# Minibinder variants against ribosome maturation factor RimM

The target was ribosome maturation factor RimM from Nitrospirota.

Target sequence: MSITIGTILKSVGLQGELKVSPLTHFPRRFNQLRDITIQTKEGQSQTYRIEQVRYASPFIYLKLAGLSSLEEAQPLAGGSILIPEEDRMPLPEGSYYHFEIEGLDVYLENGTRLGKIASIMETGSNDIYVVKAEGKEFLIPALSSVVKEINLPERRMTIRPMQGLLEL

Starting binder sequence: SLSPKERKVEEFLGKFDAAVAEVEEKEGVRFTPEDRAFWRNAMRNLAKQLPDKEIDELAPYLYHILAYILKRRQ

The predicted pose of the binder on its target:
Amino acid sequence: MSITIGTILKSVGLQGELKVSPLTHFPRRFNQLRDITIQTKEGQSQTYRIEQVRYASPFIYLKLAGLSSLEEAQPLAGGSILIPEEDRMPLPEGSYYHFEIEGLDVYLENGTRLGKIASIMETGSNDIYVVKAEGKEFLIPALSSVVKEINLPERRMTIRPMQGLLEL
Amino acid sequence: SLSPKERKVEEFLGKFDAAVAEVEEKEGVRFTPEDRAFWRNAMRNLAKQLPDKEIDELAPYLYHILAYILKRRQ
Repeated sequence: MSITIGTILKSVGLQGELKVSPLTHFPRRFNQLRDITIQTKEGQSQTYRIEQVRYASPFIYLKLAGLSSLEEAQPLAGGSILIPEEDRMPLPEGSYYHFEIEGLDVYLENGTRLGKIASIMETGSNDIYVVKAEGKEFLIPALSSVVKEINLPERRMTIRPMQGLLEL
Repeated sequence: SLSPKERKVEEFLGKFDAAVAEVEEKEGVRFTPEDRAFWRNAMRNLAKQLPDKEIDELAPYLYHILAYILKRRQ
């Protein structure tokens, strides 16, 4: 399911920049997006990677990978910018982006090192961290009772090892 | 008779059983009875230690967890 977060008003400049009217309460959210889907007025949809975001209130200006001229960008005018709904449903305060979490060292509360976060299973609300250690894997749900601390400066996560948790 | 917490955990395990069935159907592979019992017990123990709210947060992920586990053990 996708959510509309902006409307493309027109292409601007010779390099194919798009002038966007944001439909989100958090227009700076565009800095956190890597890919967007644009649905044209004709109903055609295509995914683009954002290369640059420029803010000029009340508008946002996007430079997209693969659009390098006015001629390439102009057909997108009047189109809608969409993202998956799960990208707008962040975890409670203290939530992190996947790039901040991947590669963290995971410790139990007693100081024992469990392993390193190798990947994240996205589910639309709470994530599940895949922790790898010497031929073993653990599935750690991102629950408040389980994940006790995330220390980004030291690149570590601390978890409470509840009975049944480490068998996953 | 079951306490309110025990009833919550049993309800969750019913969702676990349903998720197992769904994974087996979609993947065309079955958990052995031993593996099913092992994971069911692990989930029971985990749910007993979680607030009811977090049991509810965990339940929607059961399919994804079980599908991952099944893939990993092949």

All structures and binding effects described here were predicted by computation, and none is an experimental measurement.

## Binder helix 3

Trial 1 swapped E to Q at position 54 of the starting binder, the first incumbent, and predicted affinity decreased sharply. E54 had rested against L143 and S145 in a target loop, hydrogen bonding to the backbone of S144 and S145 and to the S145 side chain. Q54 lost all of this and only grazed target M162, while several helix 2 contacts also changed. Glutamine is about the size of glutamate, so the loop probably favored the charged carboxylate, whose oxygens can both accept hydrogen bonds.

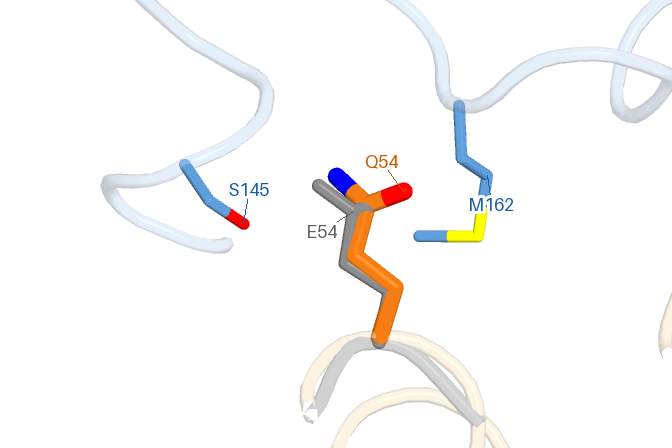
E to Q at position 54 near target S145 and M162, with the old binder overlaid on the new pose, the old side chain gray, the new one orange and target residues blue. Only one of the repeated predictions is pictured each time, with dashes for its possible hydrogen bonds; the text goes by what most predictions agree on, which may be fewer bonds.

In trial 2, H to T at position 64 left the ranking about the same. H64 had only brushed target M121 and T123, and T64 still brushed M121. Neither side chain appeared to contribute much, and the incumbent stayed.

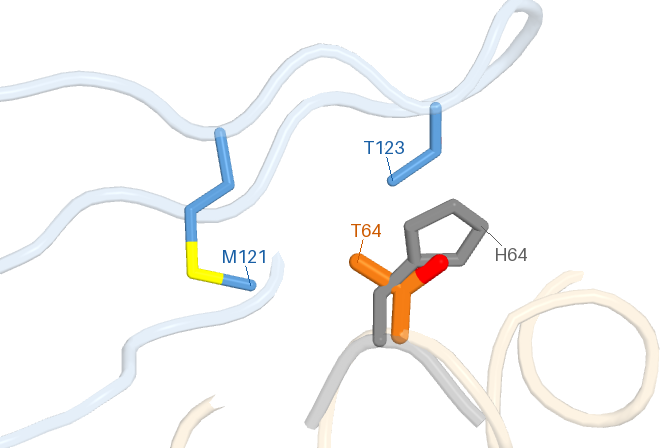
H to T at position 64, beside target M121 and T123.

Trial 3, E to I at position 54, ranked far lower. The variant could not be placed reliably on the target, so its contacts were unknown. An isoleucine side chain cannot form the hydrogen bonds that glutamate had made with target S144 and S145, a likely reason for the drop.

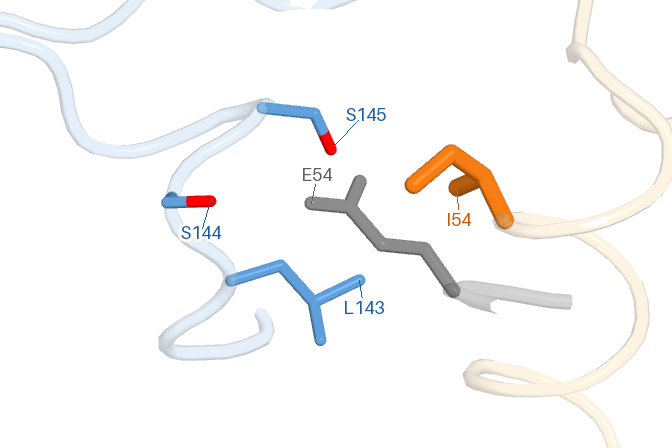
E to I at position 54, with target L143, S144 and S145.

With E to S at position 54 in trial 4, predicted affinity again decreased steeply. No dependable binding arrangement emerged here either. Serine can hydrogen bond but is short and neutral, which suggested that polarity alone was not enough for the target loop.

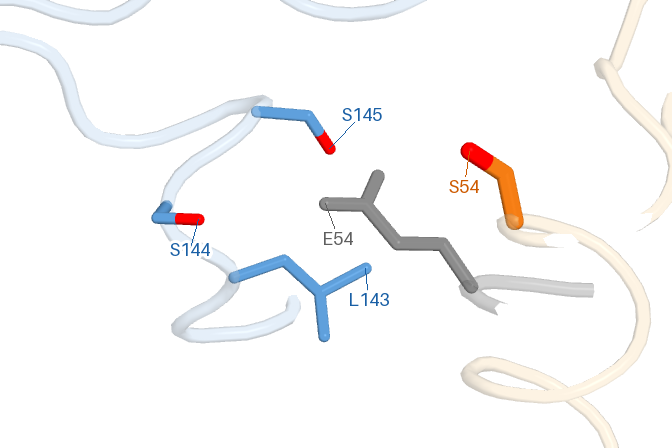
E to S at position 54, with target L143, S144 and S145.

## Helices 2 and 3 against the target's loops

Trial 5 swapped A to N at position 42, with little effect on predicted affinity. On helix 2, A42 had been at the edge of contact with target Q163, G164 and E167. The larger asparagine settled against G164, while binder E57 lost its hydrogen bond to target N126. These changes may have offset each other, and the swap was not kept.

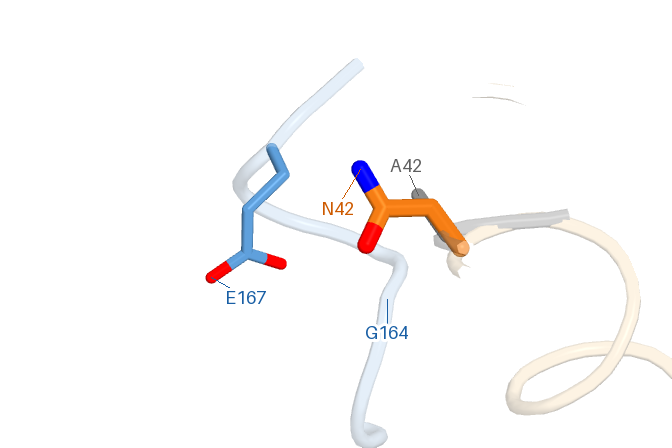
A to N at position 42, near target G164 and E167.

Swapping L to W at position 46 in trial 6 lowered the ranking. L46 had lain against target M162 and shared a backbone hydrogen bond with Q163. Tryptophan kept M162 and reached L165 and L168, but that bond disappeared, as did the contacts of binder F38 and W39 with target E167 and of binder M43 with target L168. The bulky ring seemed to gain its contacts at the expense of the rest of helix 2.

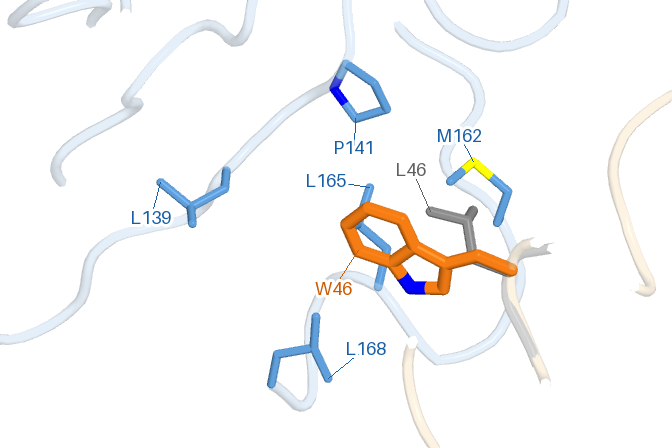
L to W at position 46, overlaid on the new pose, with target L139, P141, M162, L165 and L168.

Trial 7 swapped E to K at position 54 and ranked far below the incumbent. The modelled complex was too uncertain for its contacts to be read. Lysine is positively charged and donates hydrogen bonds, so it was presumably a poor partner for the groups on target S144 and S145 that had donated them to glutamate.

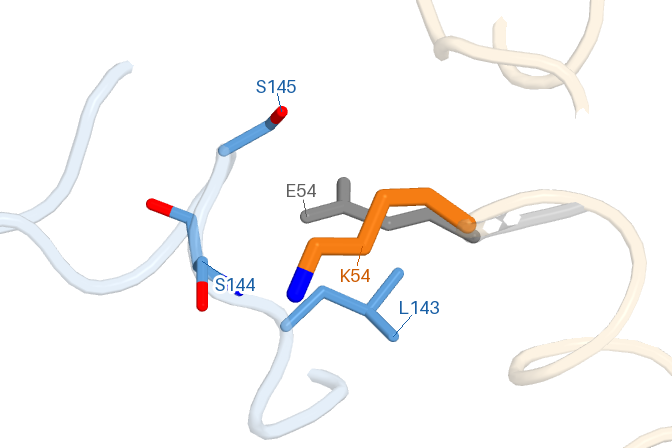
E to K at position 54, with the variant overlaid on the earlier pose beside target L143, S144 and S145.

In trial 8, Q to I at position 49 brought a large decrease in predicted affinity. Q49 had stretched along target M162 and Q163 and hydrogen bonded to the Q163 backbone. Isoleucine retained only the M162 contact. Binder L46 also lost its backbone bond to Q163, and F38 and M43 lost contact with target E167 and L168, respectively. The glutamine amide may therefore have helped align this target loop with helix 2.

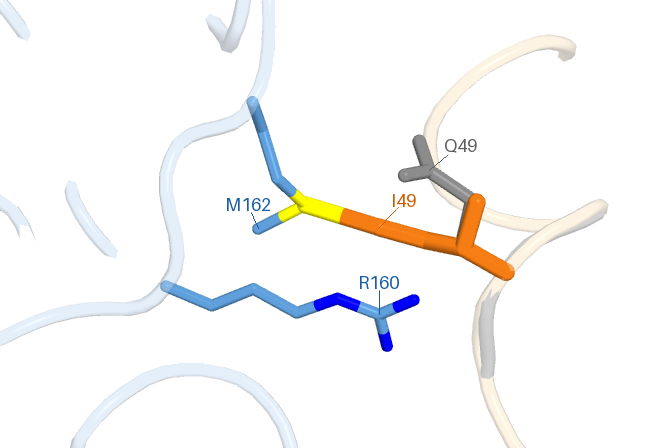
Q to I at position 49, overlaid on the new pose, with target R160 and M162.

Trial 9, Q to R at position 49, also ranked far lower. Arginine stayed against target Q163 and formed a salt bridge with E167, yet the hydrogen bonds from binder positions 46 and 49 to the Q163 backbone were again missing. Both replacements shared that loss, which suggested that holding the backbone mattered more than adding a charge pair.

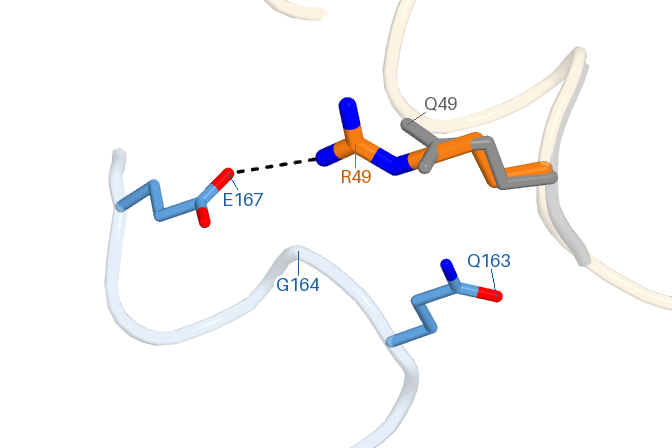
Q to R at position 49, overlaid on the new pose, with target Q163, G164 and E167.

## The target's strands and surrounding loops

Trial 10 swapped I to M at position 65, and predicted affinity increased. I65 had contacted target I128, whereas methionine leaned on L139, another hydrophobic strand residue. Elsewhere, binder A42 met target G164, and binder E57 and P60 engaged target S125, while Y61 drew away from target T123 and N126. The longer, unbranched side chain may have fitted the strand surface more easily, although the surrounding adjustments could also have contributed. This variant became the incumbent.

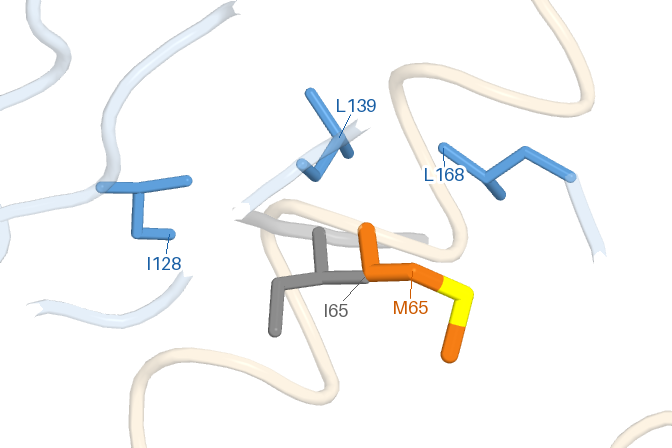
I to M at position 65, with target I128, L139 and L168.

In trial 11, M to F at position 43 ranked lower than the new incumbent. M43 had only skimmed target G164 in that design, and phenylalanine made fuller contact with L168. Some contacts formed elsewhere, but those recently gained by binder A42, E57 and P60 were lost. The rigid ring may have changed how the helices sat, though the contacts alone did not clearly explain the decrease.

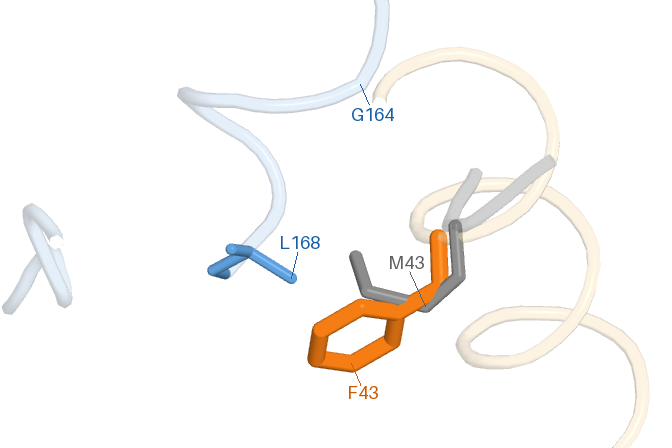
M to F at position 43, near target G164 and L168.

After W to Y at position 39 in trial 12, predicted affinity was essentially unchanged. Tryptophan had touched target E167 and L168, and tyrosine kept only L168. A smaller aromatic ring appeared sufficient, but it offered no advantage and W39 was retained.

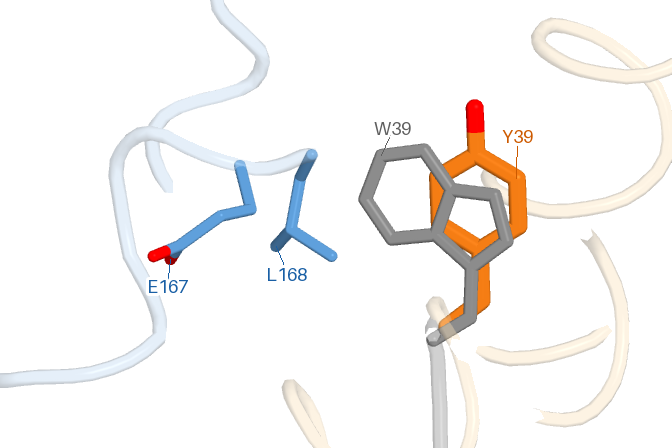
W to Y at position 39, beside target E167 and L168.

Trial 13 repeated E to Q at position 54, now alongside M65, and the variant ranked far lower. Glutamine again gave up the hydrogen bonds to target S144 and S145 and made only glancing contact with M162. The binder shifted on the target, and its F38, A42 and N45 lost contacts. The gain at position 65 had apparently not relieved the dependence on glutamate.

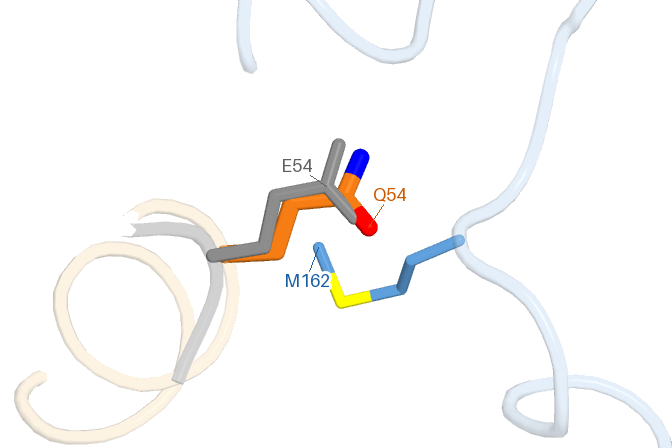
E to Q at position 54, overlaid on the new pose, with target M162.

Trial 14, Y to L at position 61, ranked higher. In the incumbent, Y61 had lain against target I128, L139 and P141 and hydrogen bonded to the L139 backbone. Leucine gave up L139, kept I128 and P141, and added T123 and N126. Binder M65 gained contact with target I128, and Y68 with target V130, although E54 and E57 lost hydrogen bonds to target S144 and S125, respectively. The smaller side chain plausibly let helix 3 fit the strands well enough to outweigh the lost bonds. This variant replaced the incumbent.

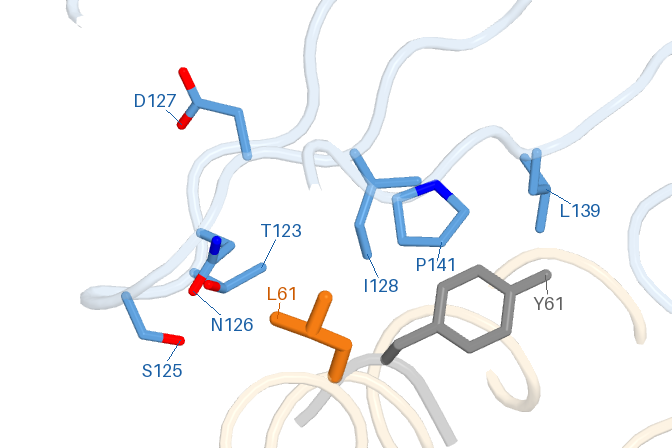
Y to L at position 61, among target T123, S125, N126, D127, I128, L139 and P141.

In trial 15, F to Y at position 38 made no appreciable difference to the ranking. Either ring rested against target E167, and the added hydroxyl found no hydrogen-bond partner on the target. The swap was not carried forward.

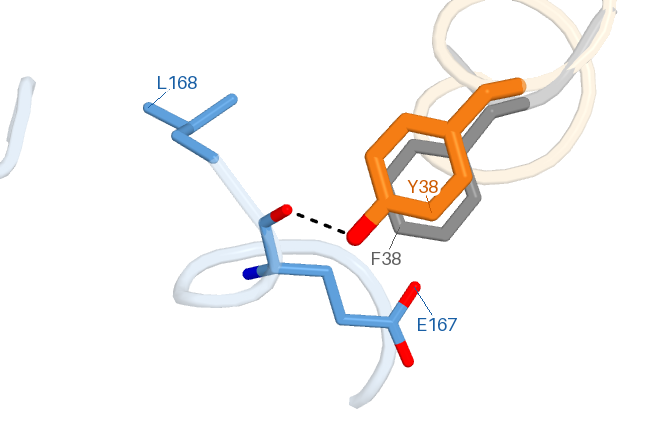
F to Y at position 38, beside target E167 and L168.

## The whole interface

The best design came from trial 14 and combined I to M at position 65 with Y to L at position 61. It ranked far higher than the starting binder, and its interface was predicted with confidence.

Best binder sequence: SLSPKERKVEEFLGKFDAAVAEVEEKEGVRFTPEDRAFWRNAMRNLAKQLPDKEIDELAPLLYHMLAYILKRRQ

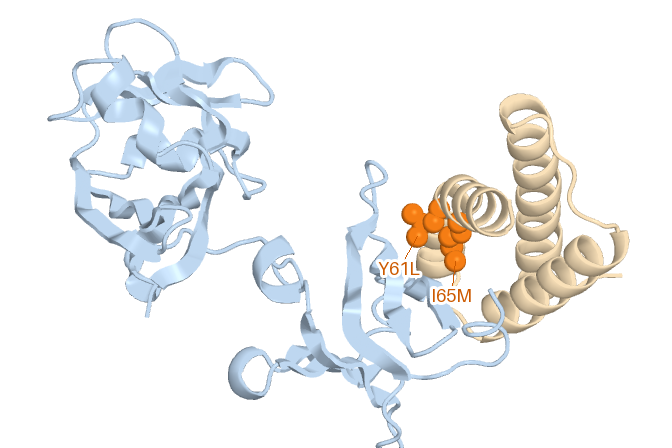
The whole final complex, with the target pale blue, the binder pale orange and the changed side chains, L61 and M65, as orange spheres.

The predictions favored a hydrophobic center with precisely matched polar anchors. Binder position 54 called for glutamate facing target S144 and S145, since glutamine, isoleucine, serine and lysine all sharply decreased predicted affinity. Position 49 called for glutamine bonded to the backbone of target Q163, a role that neither isoleucine nor arginine filled.

In the center, the predictions favored medium-sized, nonaromatic side chains: binder L46 against target M162 and L165, L61 against I128 and P141, and M65 against I128, L139 and L168. Binder L50, L58 and I69 extended this surface, while Y68 hydrogen bonded to target E137 and R72 formed a salt bridge with it, though none of these was varied. Positions 38, 39, 42 and 64 each tolerated the one swap tried, without benefit.

The changes to avoid, by these predictions, were replacing either polar anchor and placing the bulkier aromatics seen here at binder positions 43, 46 and 61. A new contact at one residue was a poor guide to predicted affinity when the rest of the interface rearranged around it.